# Design review: a minibinder against SarZ

The target is the bacterial HTH-type transcriptional regulator SarZ.

Target sequence: MNYESLKLDNQLCFALYACAKEITRIYKPALDKFGITYTQYITLLVLWEQDNITVKELGKKLHLDSGTLTPLLKKLENMGILQRIRDKQDERNVYIKLTEKGVNMKDEALEIPTKVFCSTGISEEEAIGLREKLKVLLDNLNNKA

Starting binder sequence: SNEDLAERYIDRDDYAGYLALNARLVREAKRRGDPRRYQSAANGIGFLFAELGLDFEGYQQSPEFQALSDEDRRTIRRIYREAAQ

This is the structural model for those sequences.
Amino acid sequence: MNYESLKLDNQLCFALYACAKEITRIYKPALDKFGITYTQYITLLVLWEQDNITVKELGKKLHLDSGTLTPLLKKLENMGILQRIRDKQDERNVYIKLTEKGVNMKDEALEIPTKVFCSTGISEEEAIGLREKLKVLLDNLNNKA
Amino acid sequence: SNEDLAERYIDRDDYAGYLALNARLVREAKRRGDPRRYQSAANGIGFLFAELGLDFEGYQQSPEFQALSDEDRRTIRRIYREAAQ
């Protein structure tokens, strides 16, 4: 019988696990300049596209629940980067808005993707292709019926 | 809801309450065989220390952490070590 599927080098799961750990490590020097973590950074990526969204909407985009996000959001609020605003008409909803400080960080953050990209050793075309394949995989894992 | 309770604990700086809630949820999820709920509660424990910036080694010395049950403290330490890996 063919046991190729049991070899570590053939494991998609290990490749994803190893890359995720190494990419986080590569981000660290760039993110240290801003005093933020990777998870805080991707949170800001969402808010820089569109703030004034609910914590629940943010969690859906990040694949994290609202309870998990609350410590992270409190940290960013304490840093003066965003505000959490409870909806007066429906107190179950908490909205996230960037402060002026949070908005102004976007321009300085442009260097982060560039520095990380240079460290990967792949072309922009290769990165786009890989990203699209990973989006399809993630969508399949979230929507299997 | 557990999400509402978690938010309330964090807003009040009641990190021991937040941790105890998630530790109980971890054990419930393991007992029920619910890996998604297990991972969600485990993430809550890990994010408190990794994202809020609360120092785990120092926090273990706090009166409020020491007042937690032995079972809760063991769960929290186990999950923290797993997240640190």

Every structure and outcome here is a computed prediction, and none comes from an assay.

## 1. Y18->H

The first candidate carries Y18->H in binder helix 2, and the modelled interaction gets much weaker. The tyrosine hydrogen-bonds to the backbone of target G67 and rests against target P71, whereas histidine holds no lasting contact, probably because it is shorter. The starting design remains the current lead.

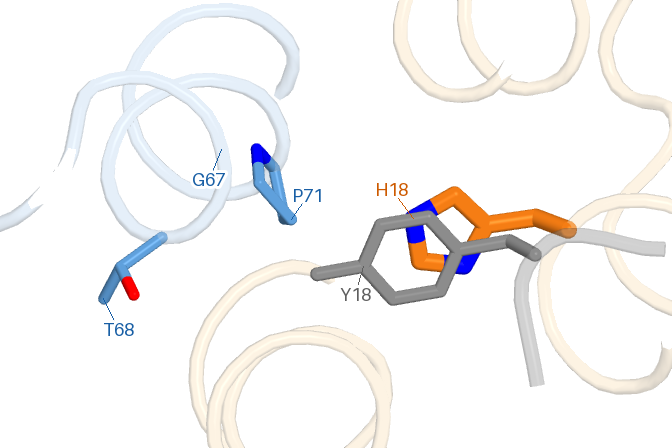
Y18->H beside target G67, T68 and P71, with the old side chain gray, the new one orange and target residues blue. Throughout, dashed lines are the polar contacts of just the one model drawn; the description keeps to bonds found in a majority of the models.

## 2. Q85->V

Q85->V, at the binder's C-terminus, leaves predicted binding about the same. Neither side chain engages the target. Binder E3 comes near the like-charged target D65 with no evident net cost, and the mutation is not kept.

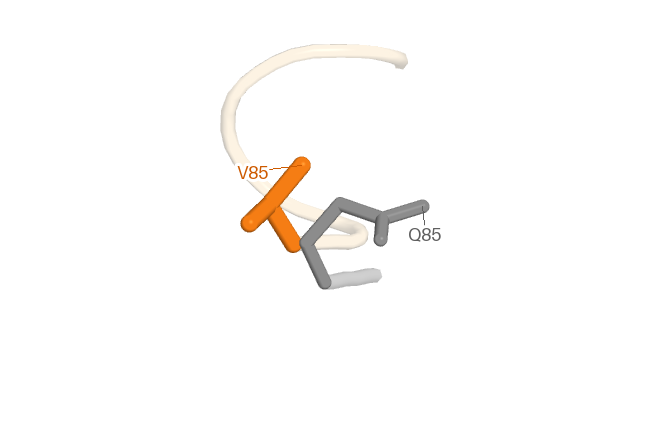
Q85->V, with no target residue close enough to draw.

## 3. F47->W, L48->H, E51->S

Together, F47->W, L48->H and E51->S in helix 3 are predicted to destabilize the complex severely. In the current lead, F47 lies against target T39, L64 and T68, and L48 grazes target P71. Binder E51 hydrogen-bonds to target T37, T39 and Q40. The candidate cannot be placed reliably on the target, so its contacts are unknown, and no single mutation can be blamed. All three are dropped.

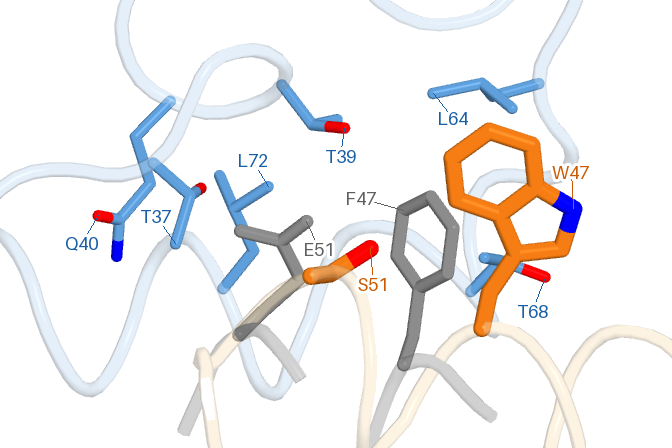
E51->S and F47->W with target T37, T39, Q40, L64, T68 and L72.

## 4. E3->H, A6->G, E51->L

Combining E3->H and A6->G in helix 1 with E51->L in helix 3 is expected to reduce affinity sharply. Binder E3 only brushes target S66 and G67, and binder A6 has no regular partner. Leucine cannot make the side-chain hydrogen bonds of E51, and glycine may loosen helix 1, but the uncertain binding arrangement leaves both explanations open. The current lead stands.

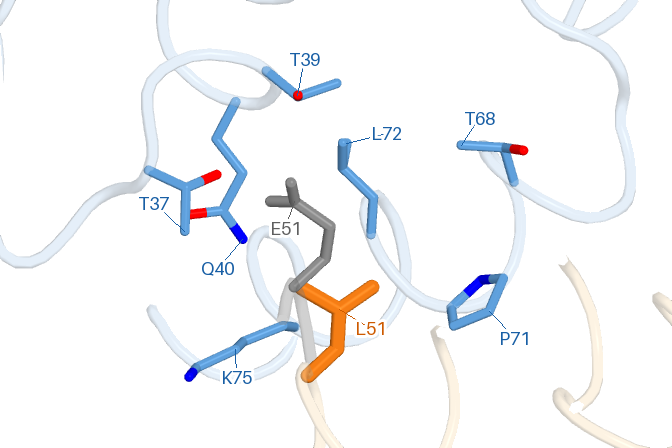
E51->L among target T37, T39, Q40, P71 and L72.

## 5. L48->V

On its own, L48->V in helix 3 is predicted to impair binding greatly. The leucine merely skims target P71, yet with valine no dependable complex emerges. So light a contact does not explain the loss; the shorter, β-branched valine may disturb the binder's own helix or packing. Leucine stays.

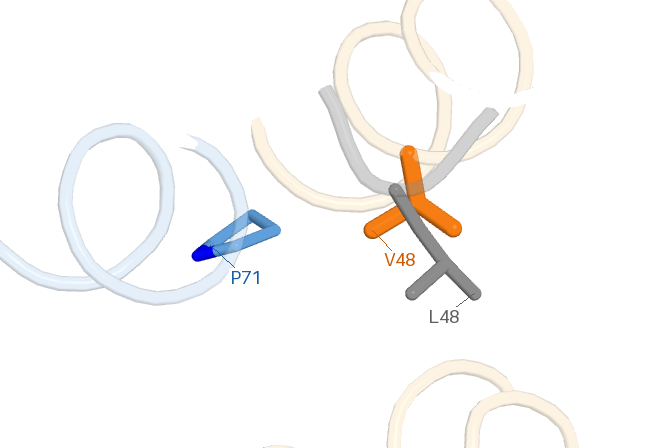
L48->V next to target P71.

## 6. L52->Q

With L52->Q in helix 3, the modelled interaction gets weaker. Leucine sits against target K74 and K75, and glutamine trades that packing for a hydrogen bond to the backbone of target P71. Neighboring binder E51 also loses its hydrogen bond to target T39 and its backbone hydrogen bond with target Q40. The lysines' hydrocarbon stems seem to prefer a nonpolar partner, and L52 is retained.

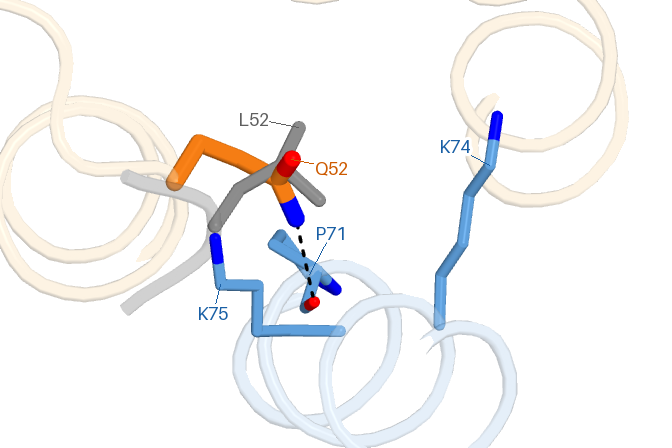
L52->Q with target P71, K74 and K75.

## 7. F47->Y

Adding a hydroxyl through F47->Y in helix 3 is expected to hurt binding. Phenylalanine touches target T39, L64 and T68, while tyrosine keeps only T68. The polar tip may fit poorly here and displace the ring. The current lead is unchanged.

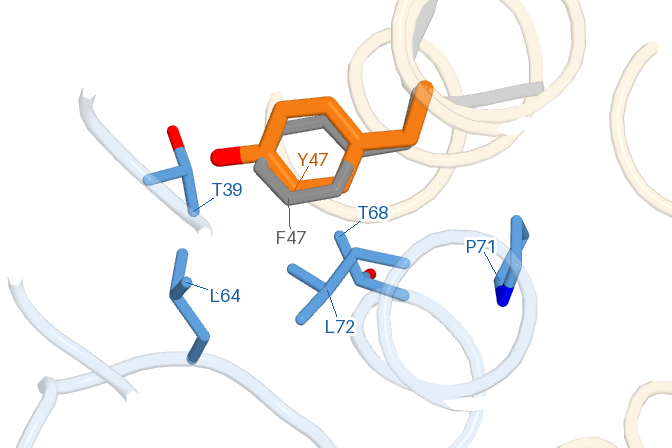
F47->Y amid target T39, L64, T68, P71 and L72.

## 8. E51->Q

A large drop in predicted affinity follows E51->Q in helix 3. Glutamine still hydrogen-bonds to target Q40 and lies against target P71 and L72, but the bonds to target T37 and T39 disappear. Binder Y18 also loses its packing with target P71. Since the two side chains are similar in size, glutamate's charge or its pair of acceptor oxygens probably matters. Glutamate is kept.

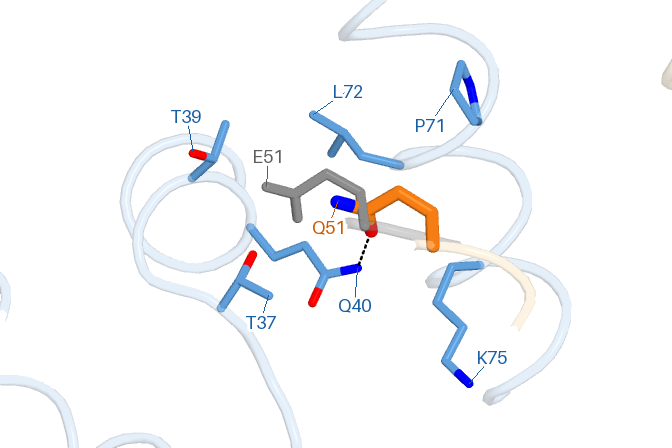
E51->Q near target T37, T39, Q40, P71 and L72.

## 9. G46->A, E64->Q, R81->N

Together, G46->A in helix 3, E64->Q in helix 5 and R81->N in helix 6 are predicted to improve binding. None of these positions holds a lasting target contact before or after, but the interface shifts. Binder E7 gains a hydrogen bond to target T70 and moves its salt bridge from target R86 to R84, while binder R8 settles against R86. Binder Y18 gives up its hydrogen bond to target G67 and its packing with P71.

The effect appears indirect. Alanine might steady helix 3, but no candidate separates the three mutations. All are carried forward in what becomes the current lead.

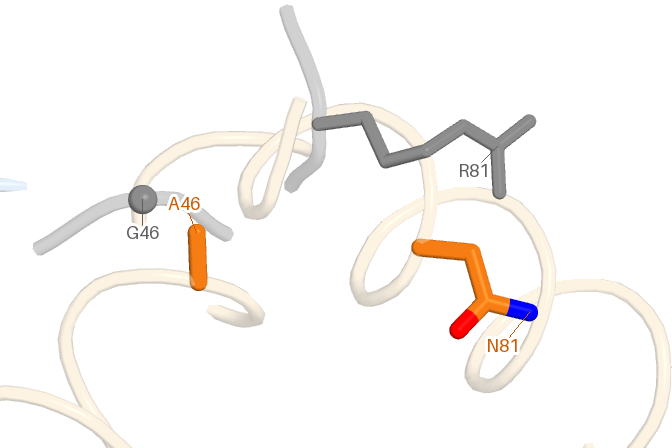
G46->A and R81->N, with no target residue near enough to show.

## 10. D34->E, G44->A, E51->Y

The loop mutation D34->E, joined by G44->A and E51->Y in helix 3, makes the modelled interaction far weaker. In the current lead, D34 has no consistent partner and G44 lightly meets target G67 and P71. Binder E51 hydrogen-bonds to target Q40 and rests on target P71 and L72. Extra bulk at 44 or 51 could crowd this surface, though the candidate's placement is too uncertain to tell. It is set aside.

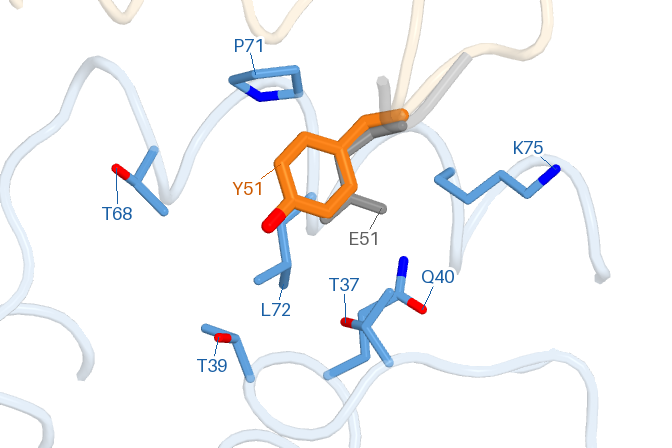
E51->Y with target T37, T39, Q40, P71 and L72.

## 11. R73->K

R73->K in helix 6 is expected to make little difference to affinity. The swap preserves the positive charge at a position where neither residue engages the target. It is not carried forward.

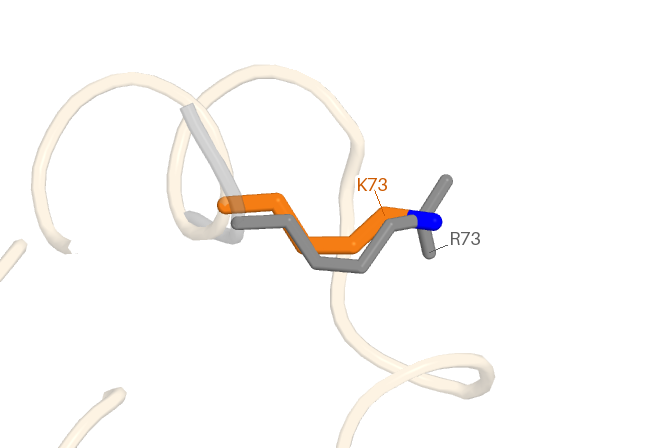
R73->K, with no target residue within drawing range.

## 12. Y18->V, R36->L, E51->G

This candidate combines Y18->V in helix 2 with R36->L and E51->G in helix 3, and is predicted to destabilize the complex greatly. By now binder Y18 only grazes target G67, T70 and P71, and binder R36 just reaches target A145. No reliable bound arrangement emerges. Removing the E51 side chain is a plausible cause, given E51->Q, but the other mutations may contribute. The current lead holds.

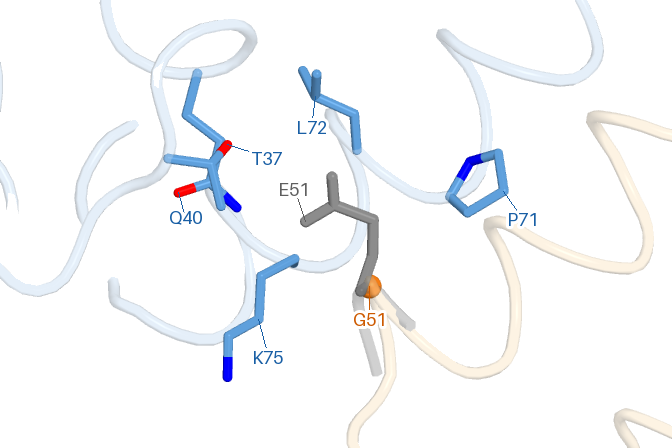
E51->G, with the candidate laid onto the earlier design's pose, near target T37, Q40, P71, L72 and K75.

## 13. F47->M

Predicted binding is essentially unchanged by F47->M in helix 3. In the current lead, phenylalanine lies against target T68 and P71, and methionine covers the same pair. This suggests that the site needs nonpolar bulk more than an aromatic ring. F47 stays.

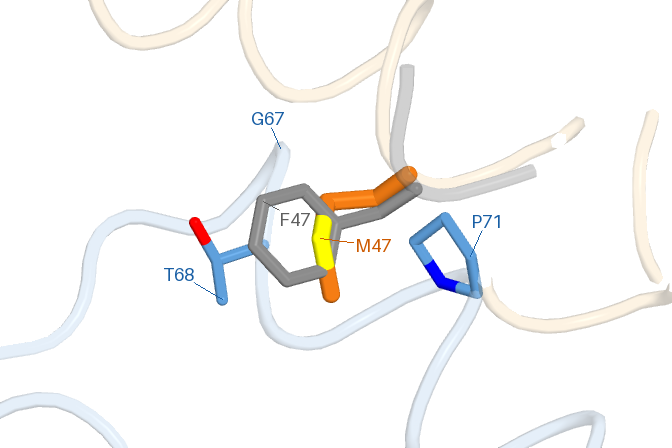
F47->M beside target G67, T68 and P71.

## 14. R8->E

Reversing a charge in helix 1 with R8->E is expected to reduce affinity substantially. Arginine forms a salt bridge with target E91 and lies along target R86 despite their like charges. Glutamate might seem a natural partner for R86, but it holds neither residue, perhaps because it is shorter and repelled by E91. New packing between binder E3 and target S66 does not compensate, and R8 remains.

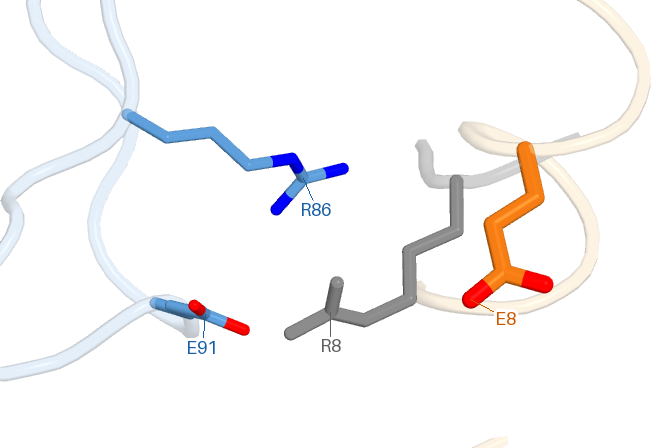
R8->E with target R86 and E91.

## 15. R8->W, I10->W, S40->H

R8->W and I10->W in helix 1, together with S40->H in helix 3, are predicted to impair binding severely. Besides the R8 salt bridge, the current lead has I10 against target T70 and K74, while its S40 touches target D65 and hydrogen-bonds to the G67 backbone. Three rings may be too bulky for these sites, but the candidate has no trustworthy placement and their effects cannot be separated. None is kept.

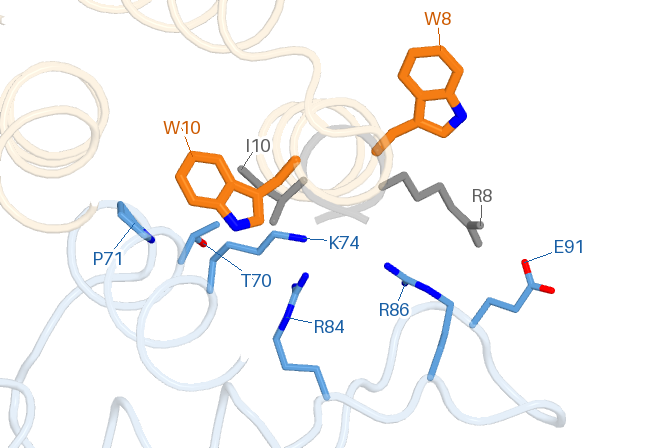
I10->W and R8->W among target T70, P71, K74, R84, R86 and E91.

## 16. L68->F

With L68->F in a binder loop, the modelled interaction gets stronger. Neither residue keeps a contact with the target, so the contacts do not explain the gain. The larger side chain may help support the binder's own fold. This candidate becomes the current lead.

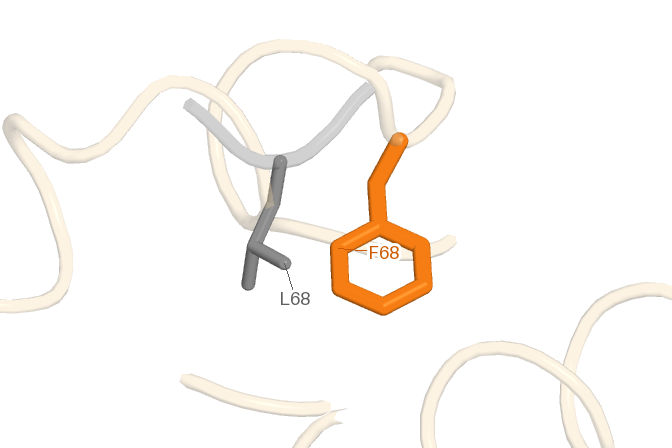
L68->F, with the old binder laid onto the new pose and no target residue close enough to draw.

## 17. N43->S

N43->S in helix 3 is expected to hurt binding. Asparagine hydrogen-bonds to target D65 and T68 and fits against D65 and G67, whereas serine only brushes G67 and T68. Binder S40 also loses its packing with target D65 and its hydrogen bonds to target S66 and G67.

New hydrogen bonds from binder E3, I10 and E51 to target S66, K74 and T37, respectively, do not offset this. Serine is probably too short to sustain the local polar network, and N43 is retained.

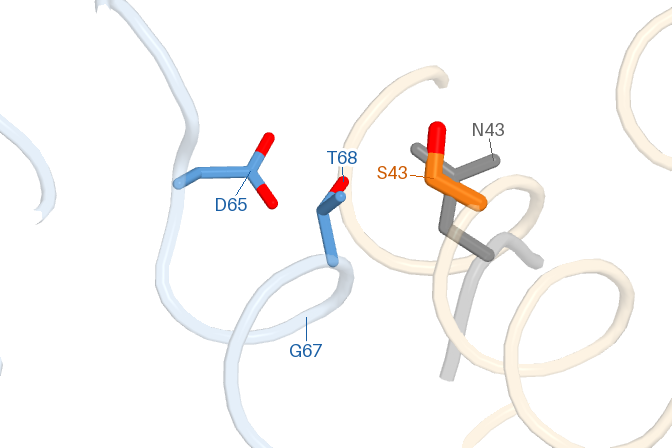
N43->S beside target D65, G67 and T68.

## The final design and what SarZ wants

The best design overall is candidate 16, which carries G46->A, E64->Q, L68->F and R81->N. Its interface is modelled with confidence, and it is predicted to bind far better than the start.

Final binder sequence: SNEDLAERYIDRDDYAGYLALNARLVREAKRRGDPRRYQSAANGIAFLFAELGLDFEGYQQSPQFQAFSDEDRRTIRRIYNEAAQ

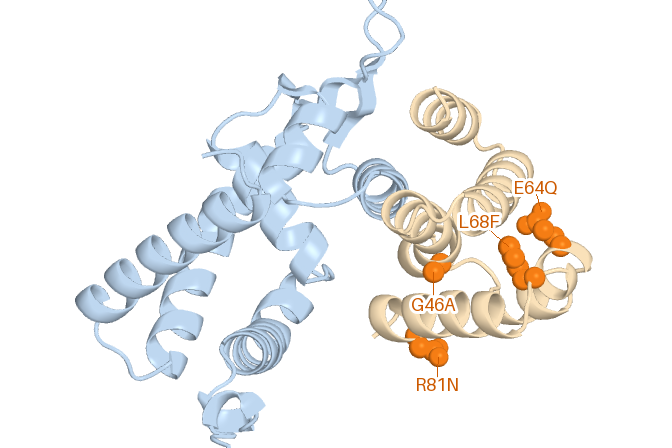
The whole final complex, with the target pale blue, the binder pale orange and side chains that differ from the start as orange spheres.

The predictions favor an interface carried by binder helices 1 and 3. In and just after helix 1, acidic D4, E7, D11 and D13 meet the target's basic R84, R86 and K74, and binder I10 rests on target T70 and K74, although none of these is tested alone. Binder position 8 favors arginine, which reaches target E91, so making this helix uniformly acidic is expected to hurt.

On helix 3, the predictions favor polar S40 and N43 facing target D65 to T68, with the clearer evidence for asparagine. They also favor phenylalanine or methionine at binder position 47, leucine at 48 and 52, and glutamate at 51, where even glutamine is costly. They argue against adding polarity at 47 or 52 and against shortening 43 or 48.

Both predicted gains arise at positions without lasting target contacts. That favors preserving the contacting side chains and exploring the scaffold around them.